User: The target is Actin-binding Rho-activating protein: MDDAHSHVSREVLELCLVIRQIGKSQEDGRAAVEFGRLFEHYVTISNKVVGVLLRARRQGLVHFEGEMLWQGRDDHVLIMLL
The starting antibody Fv is: VH: QVQLQESGPGLVKPSETLSLTCTVSGFPVELDLWHWVRQAPGKGLEWLGVILSLGNTKYNTPFTSRLTISVDTSKNQFSLKLSSVTAADTAVYYCARLNSVDPNHWGQGTLVTVSS VL: EIVLTQSPDFQSVTPKEKVTITCRASQSVSDYLHWYQQKPDQSPKLLIKHADELVSGIPSRFSGSGSGTDFTLTINSLEAEDAATYYCQQDYRLPYTFGQGTKLEIK

A model of the two together, with the target as the first chain:
């Protein structure tokens, strides 16, 4: 059994699915989406989407540059599904 | 291959609720986003809404008070309910997978007529 | 809401000629602009995704271009089977929107 997959919360799973479904395939085949567009499609209360993204990055499921993401300022930041 | 099939009554009375189901074959309904689109006779396409796999929904603004989209993972289906219908809701209704990474899929469409 | 305005609404065209359909967005959609073909009594069929990516199985006479707000679908040498209504669609921002459609008929 893959322990990483067994411990992925429903919130992280849903976020990864949204990234795959609304993003674009990159040259290497991975799906990626701009943070601003992801936020629009996956709006949550009290910056919950950023918390889920940080958790997903810690678990090795996504990659993005920067310590934090701010709506507006960081809309252009690419969220890559690993 | 993935296939989508709409089902439900073709005739609905004014003020009642239009109810349609989309059955998904060849892909788990919980692993994608699923859309409803409609087209009034002789008119263009109108996006109604989308359901995220775990129940979150986004609806087009005119429909936020009348539209409910839901998912049933045990039957591999997602559904549309549109309340308080009028003749203006007469249309062909499509369920669709509008994924930009994976192939696009549409049901065949089902005509729903709102009439006394 | 992002409004997509297509031109022309209707065009009667001679076979083998080049056809150009435009789509203008009321605000930038980056390259999240897609083109569909719809024949009578059929579901829409995706031709071009992300402005210029031809979908597998679609004839090479179809092409797309543009980014931001101004987009073009081109049919390089029209065939009789291309008589249909064409829609642009954006999924950059919610709600998703379609253009009003362009009907092509064959002379």
């Amino acid at each position: 059994m893959d322990d990483a997959h067994s411990h992925v919360s429903r919130e992280v799973l849903e976020l990864c699915l949204v990234i795959r479904q609304i993003g674009k395939s990159q040259e290497d085949g991975r799906a990626a989406v701009e943070f601003g567009r992801l936020f629009e499609h996956y709006v949550t209360i009290s910056n919950k989407v950023v918390g889920v993204l940080l958790r997903a990055r810690r678990q090795g499921l996504v990659h993005f540059e920067g310590e934090m993401l701010w709506q507006g300022r960081d809309d252009h930041v690419l969220i890559m599904l690993l | 291959q993935v296939q989508l099939q709409e089902s439900g009554p073709g005739l609905v009375k004014p003020s009642e609720t239009l109810s349609l189901t989309c059955t998904v074959s060849g892909f788990p309904v919980e692993l994608d986003l699923w859309h409803w689109v409609r087209q009034a006779p002789g008119k263009g396409l109108e996006w109604l809404g989308v359901i995220l796999s775990l129940g979150n929904t986004k609806y087009n603004t005119p429909f936020t008070s009348r539209l409910t989209i839901s998912v049933d993972t045990s039957k591999n289906q997602f559904s549309l309910k549109l309340s308080s219908v009028t003749a203006a809701d007469t249309a062909v209704y499509y369920c669709a997978r509008l994924n930009s990474v994976d192939p696009n899929h549409w049901g065949q469409g089902t005509l729903v007529t709102v009439s006394s | 809401e992002i409004v997509l305005t297509q031109s022309p609404d209707f065009q009667s065209v001679t076979p083998k000629e080049k056809v150009t359909i435009t789509c203008r967005a009321s605000q930038s959609v980056s390259d999240y602009l897609h083109w569909y073909q719809q024949k009578p009594d059929q579901s829409p069929k995706l031709l071009i995704k992300h402005a210029d990516e031809l979908v597998s199985g679609i004839p090479s006479r179809f092409s797309g271009s543009g980014s931001g707000t101004d987009f073009t679908l081109t049919i390089n040498s029209l065939e009789a089977e291309d008589a249909a209504t064409y829609y642009c669609q954006q999924d950059y921002r919610l709600p998703y929107t379609f253009g009003q459609g362009t009907k092509l008929e064959i002379k």
Where does it sit?

Reply: On a mostly helical surface, where nonpolar Val18 and Ile45 lie among Glu14, Gln21, Lys24, Arg37, Glu40 and His41. Numbering is sequential along each chain; binder residues are marked heavy or light, and all others are the target's. Every structure and binding effect here is computed, not measured in a laboratory.

User: Call the best design so far the parent. What does heavy p.Leu52Asp + light p.Arg93Tyr do to binding?

Reply: It greatly weakens predicted binding, so the parent stays. Heavy Leu52 rested on Val18, and light Arg93 paired with Glu40. No reliable pose emerges; placing a charge against Val18 and removing a salt bridge could both hurt.

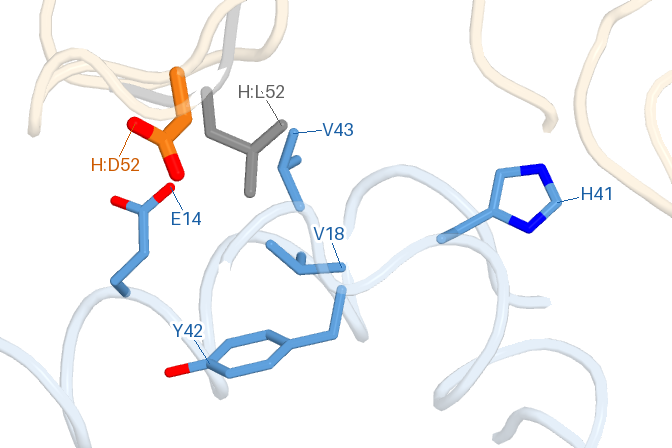
Heavy p.Leu52Asp near Val18 and His41, with the old side chain gray, the new orange and target residues blue. These views use one predicted model apiece and draw its polar contacts as dashes; the description keeps to bonds found in a majority of the models.

User: Were the binder to carry heavy p.Asn56His + light p.Asp91Asn, how would it fare?

Reply: Likely better, and it becomes the parent. Heavy 56 trades a hydrogen bond to Glu14 for packing against Ile45, which may suit its ring. Light 91 loses its salt bridge to Arg37 but keeps the backbone hydrogen bond. Neither swap is isolated.

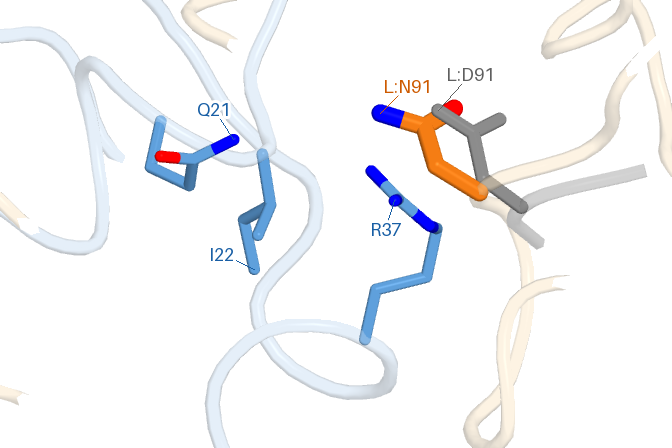
Light p.Asp91Asn with Gln21, Ile22 and Arg37.

User: Would heavy p.Leu33Ile + heavy p.Leu52Phe hurt binding?

Reply: No, it should help, and both carry forward. Heavy Ile33 keeps Leu17, Val18 and Gln21, adding a backbone hydrogen bond to Gln21. Heavy Phe52 leaves Glu14 but still covers Val18 and Ile45, a nonpolar patch that plausibly suits an aromatic ring.

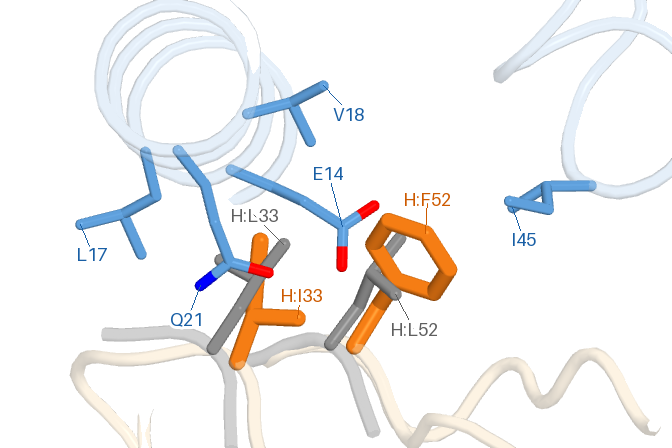
Heavy p.Leu33Ile + heavy p.Leu52Phe with Val18, Gln21 and Ile45.

User: What's the effect of heavy p.Ile33Leu + heavy p.Lys58Glu?

Reply: Neutral, by prediction, so the parent stays. Heavy Leu33 gives up Val18 and the backbone bond to Gln21, while heavy 58 hydrogen-bonds to Thr44 with either charge.

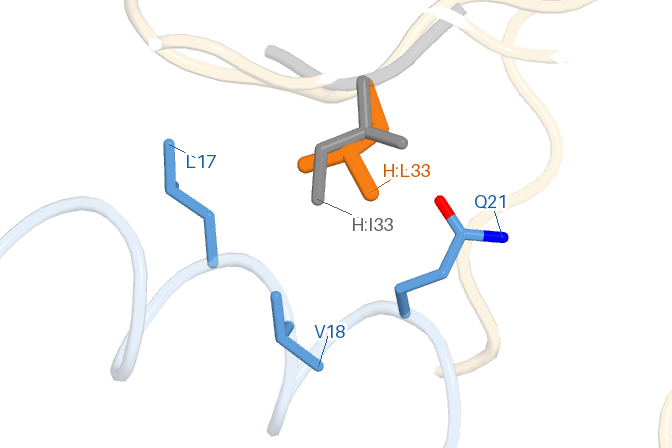
Heavy p.Ile33Leu with Leu17, Val18 and Gln21.

User: True or false: heavy p.Leu31Ser + heavy p.Ile33Leu + heavy p.Val101Gly would boost affinity.

Reply: True, predicted affinity rises, and all three join the parent. The pose shifts: heavy 31, formerly grazing Leu13 and Leu17, makes a backbone hydrogen bond to Gln21, which also bonds to heavy Ser53. Heavy 33 now packs against Gln21 alone, and heavy 101 releases Arg20, Lys24 and Ala31. The smaller side chains may let the loops settle around Gln21.

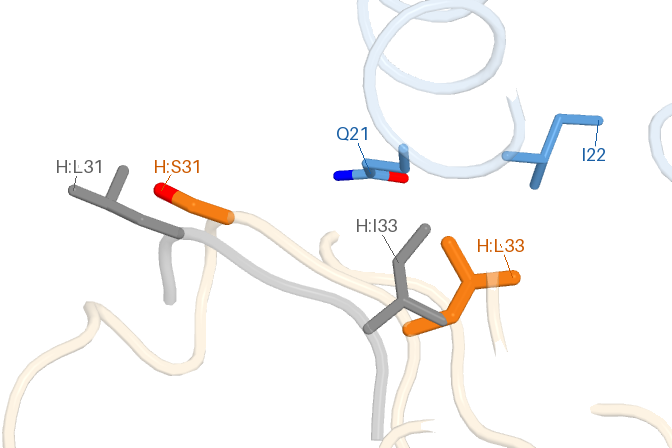
Heavy p.Ile33Leu + heavy p.Leu31Ser near Gln21 and Ile22, with the old binder laid onto the new pose.

User: What does heavy p.Phe52Leu + heavy p.Asn99Ser do?

Reply: It sharply weakens modelled binding and is dropped. In a shifted pose, heavy Leu52 meets Glu14 and Ile45 but loses Val18 and Thr44. Heavy 99 is marginal either way, so the missing ring is the likelier cause.

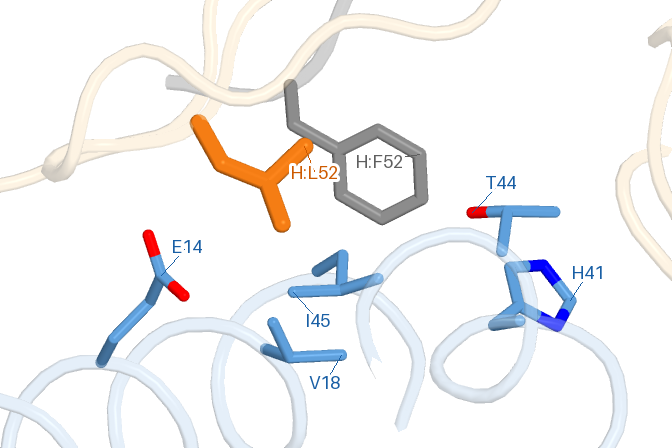
Heavy p.Phe52Leu with Glu14, Val18, Thr44 and Ile45.

User: With heavy p.Leu33Tyr + light p.Asn91Asp, how would the binder fare?

Reply: Likely far worse than the parent. Heavy Tyr33 adds Ile22 and light Asp91 regains the Arg37 salt bridge, but heavy Phe52 loses Val18, Thr44 and Ile45. The bulky tyrosine may lever it away.

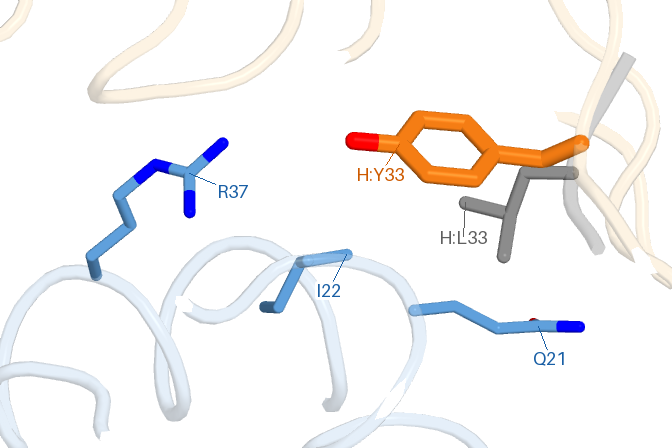
Heavy p.Leu33Tyr with Gln21, Ile22 and Arg37.

User: Would heavy p.Leu54Ile + light p.Ser30Gly hurt?

Reply: No, likely no real effect, and the parent stays. Heavy 54 keeps Glu14 and exchanges Leu17 for Ile45, one nonpolar partner for another. Light 30 loses only a glancing contact with Glu34.

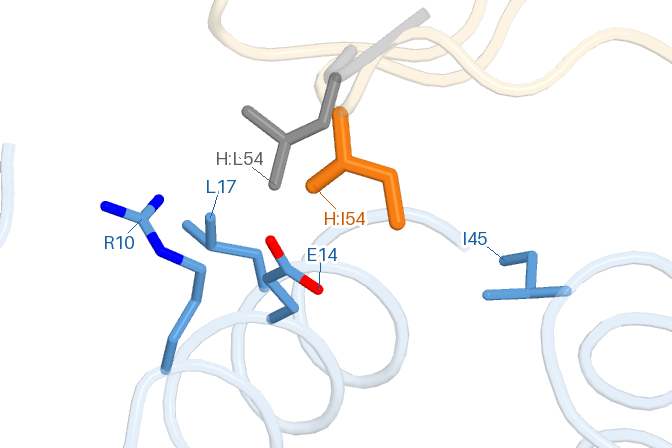
Heavy p.Leu54Ile with Glu14, Leu17 and Ile45.

User: What's the effect of heavy p.Leu33Ile + heavy p.Thr57Pro + heavy p.Ser100Ile?

Reply: Negative, and strongly so in the prediction. Heavy Ile33 regains Leu17 and Val18, but heavy 100 leaves Ile22 and heavy 57 no longer brushes Thr44. The pose moves, breaking the Gln21 bonds of heavy Ser31 and Ser53, which may explain this step.

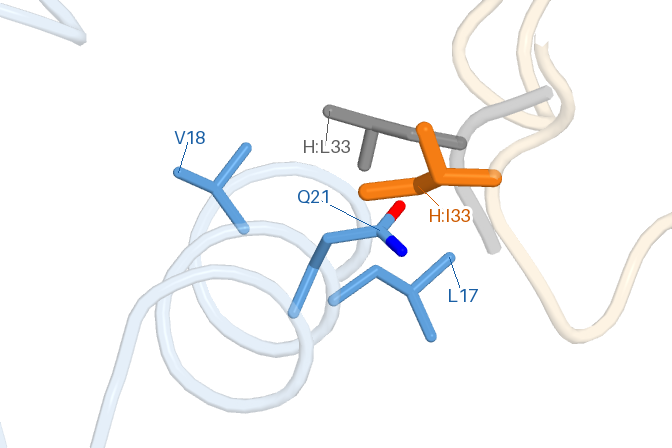
Heavy p.Leu33Ile near Leu17, Val18 and Gln21, with the old binder laid onto the new pose.

User: True or false: light p.His50Gln + light p.Tyr96Leu would boost affinity.

Reply: False; expected affinity falls steeply. Light Tyr96 both packed against and hydrogen-bonded to His41, and the shorter, hydroxyl-free leucine does neither. Light 50 also loosens its contact with Lys24, so either loss could matter.

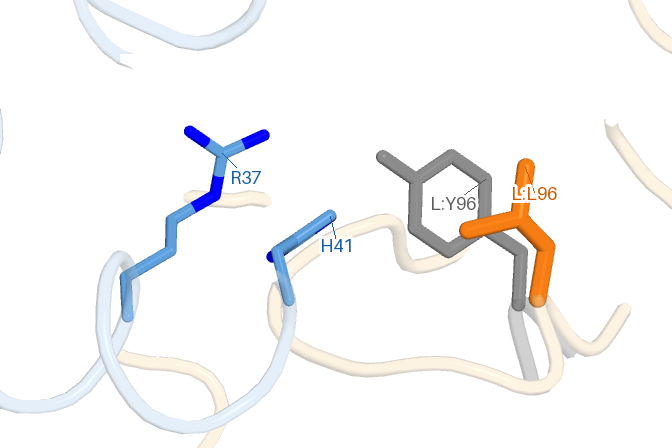
Light p.Tyr96Leu with Arg37 and His41.

User: What does light p.Tyr92Trp + light p.Leu94Ser do?

Reply: It greatly weakens computed binding. Light Trp92 keeps Arg37 and adds Glu34, but light Ser94 abandons His41. The pose shifts, and light Arg93's salt bridge and light Tyr96's hydrogen bond disappear, suggesting that the grip around Glu40 and His41 matters.

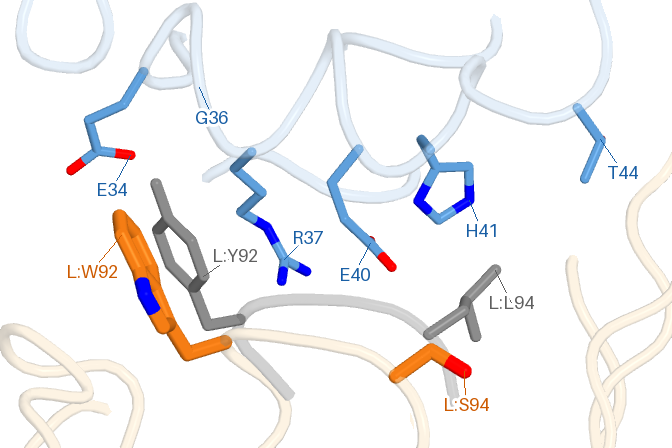
Light p.Tyr92Trp + light p.Leu94Ser with Glu34, Arg37, Glu40 and His41.

User: Were it to carry heavy p.Phe52Val + heavy p.Gly101Tyr, how would it fare?

Reply: Likely far worse. Where glycine only skimmed Gly23, heavy Tyr101 bonds to the backbone of Lys24, Ser25, Arg30 and Ala31. Yet the binder shifts, loses hydrogen bonds to Gln21, and leaves heavy Val52 packed against Glu14 alone. The new contacts apparently cannot replace the old.

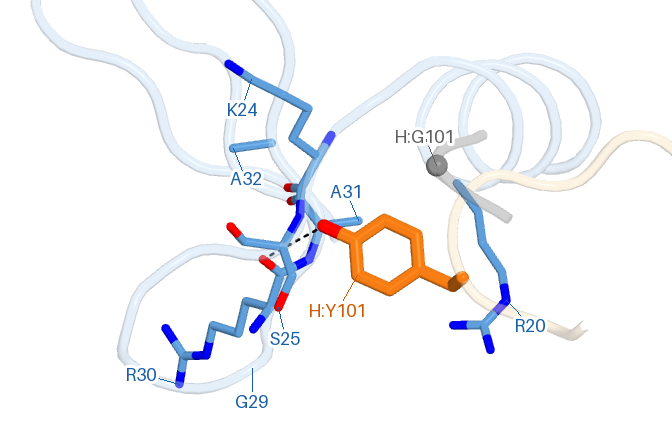
Heavy p.Gly101Tyr near Arg20, Lys24 and Ala31, with the old binder laid onto the new pose.

User: Would heavy p.Ser31Glu + heavy p.His56Trp + light p.Asp31Thr hurt?

Reply: Yes, it's predicted to hurt. Heavy 31 keeps Gln21 and heavy 56 keeps Ile45. Light Thr31 removes a like-charge pairing with Glu34 but forfeits the Lys24 salt bridge, possibly the greater cost.

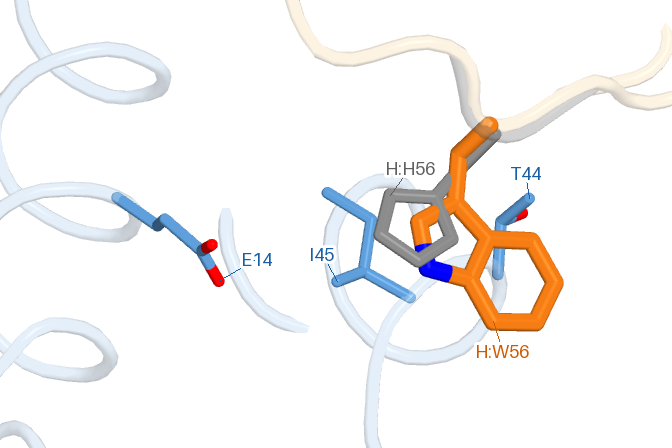
Heavy p.His56Trp with Glu14, Thr44 and Ile45.

User: And the effect of heavy p.Phe52Leu + light p.Asn91Asp?

Reply: Negative, by a wide predicted margin. Heavy 52 goes from covering Val18, Thr44 and Ile45 to merely grazing Val18 and Val43. Light Asp91's restored salt bridge with Arg37 does not appear to compensate.

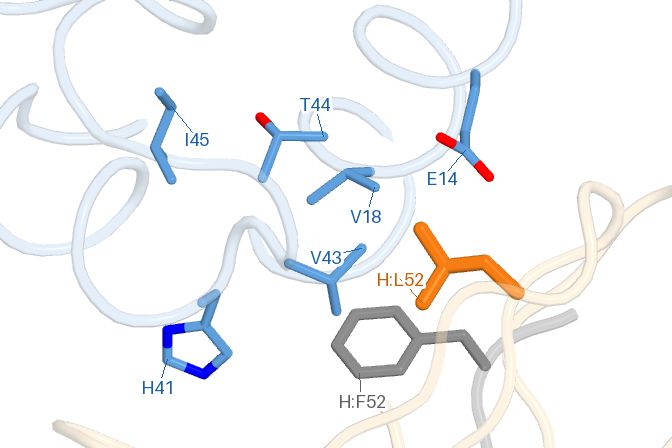
Heavy p.Phe52Leu with Val18, Val43, Thr44 and Ile45.

User: True or false: heavy p.Phe52Leu + heavy p.Asn99Asp + heavy p.Ser100Gly would boost affinity.

Reply: False; modelled affinity drops sharply. Heavy Asp99 gains a salt bridge with Arg37, and heavy Gly100 trades Ile22 for a backbone bond to Gln21. But heavy Leu52 retains only Ile45, and light Tyr32 loses its Lys24 packing and Glu34 hydrogen bond, perhaps outweighing those gains.

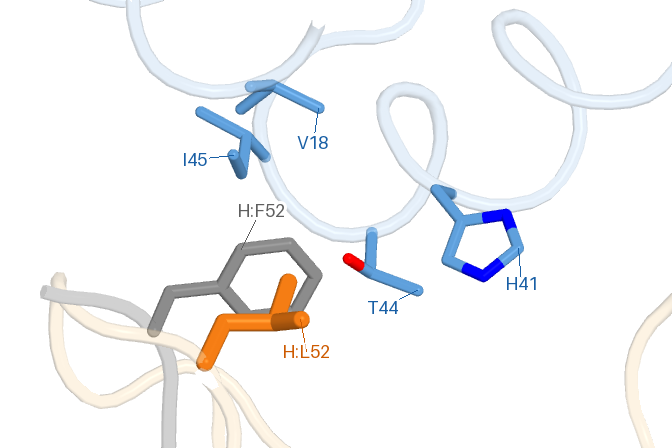
Heavy p.Phe52Leu with Val18, His41, Thr44 and Ile45.

User: What does heavy p.Phe52Asn + heavy p.Leu54Ile + light p.Leu94Phe do?

Reply: It greatly weakens predicted binding. Light Phe94 keeps His41 and adds Thr44, but heavy Ile54 loses Leu17 and heavy Asn52 hardly reaches Ile45. A small polar side chain probably suits that patch poorly.

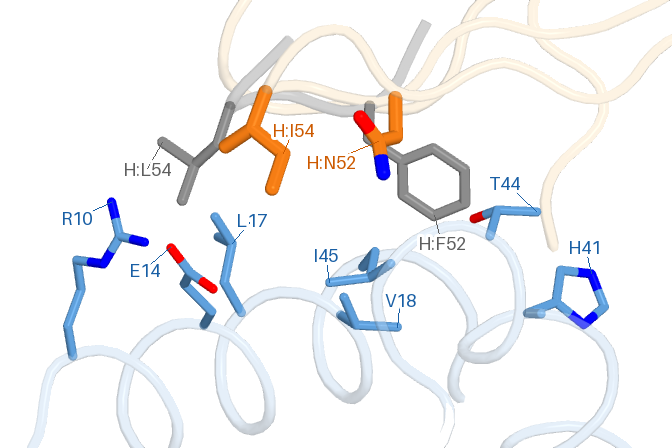
Heavy p.Phe52Asn + heavy p.Leu54Ile with Glu14, Leu17, Val18 and Ile45.

User: Which design comes out best?

Reply: The parent from step five, predicted to be far better than the start. It carries heavy p.Leu31Ser + heavy p.Leu52Phe + heavy p.Asn56His + heavy p.Val101Gly + light p.Asp91Asn: VH: QVQLQESGPGLVKPSETLSLTCTVSGFPVESDLWHWVRQAPGKGLEWLGVIFSLGHTKYNTPFTSRLTISVDTSKNQFSLKLSSVTAADTAVYYCARLNSGDPNHWGQGTLVTVSS VL: EIVLTQSPDFQSVTPKEKVTITCRASQSVSDYLHWYQQKPDQSPKLLIKHADELVSGIPSRFSGSGSGTDFTLTINSLEAEDAATYYCQQNYRLPYTFGQGTKLEIK

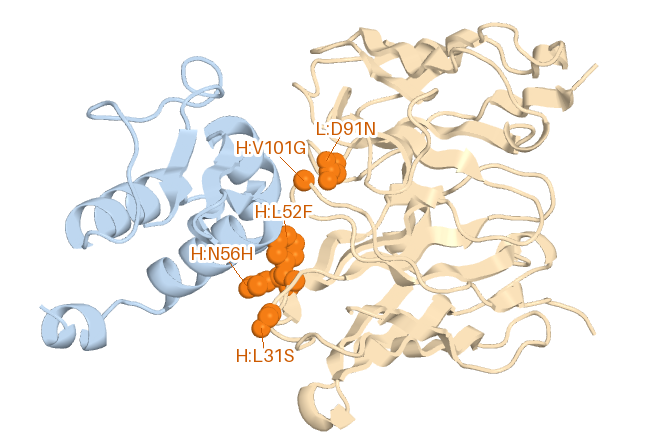
The final complex, with the target pale blue, the binder pale orange and side chains differing from the start as orange spheres.

User: What does this target want from a binder?

Reply: Swaps always come in groups here, so individual roles are inferred. On the heavy chain, the predictions favor phenylalanine at 52 over Val18, Thr44 and Ile45, histidine at 56 against Ile45, and glycine at 101. Around Gln21 they favor serines at heavy 31 and 53 and an aliphatic side chain at heavy 33.

On the light chain, they favor Leu94 and Tyr96 against the target's His41, and Tyr32, Asn91 and Tyr92 around its Arg37. Complementary charges pair light Asp31 with Lys24 and light Arg93 with Glu40.

They argue against shrinking heavy 52, uncovering His41, or adding bulk and salt bridges at the expense of the nonpolar patch and the bonds to Gln21.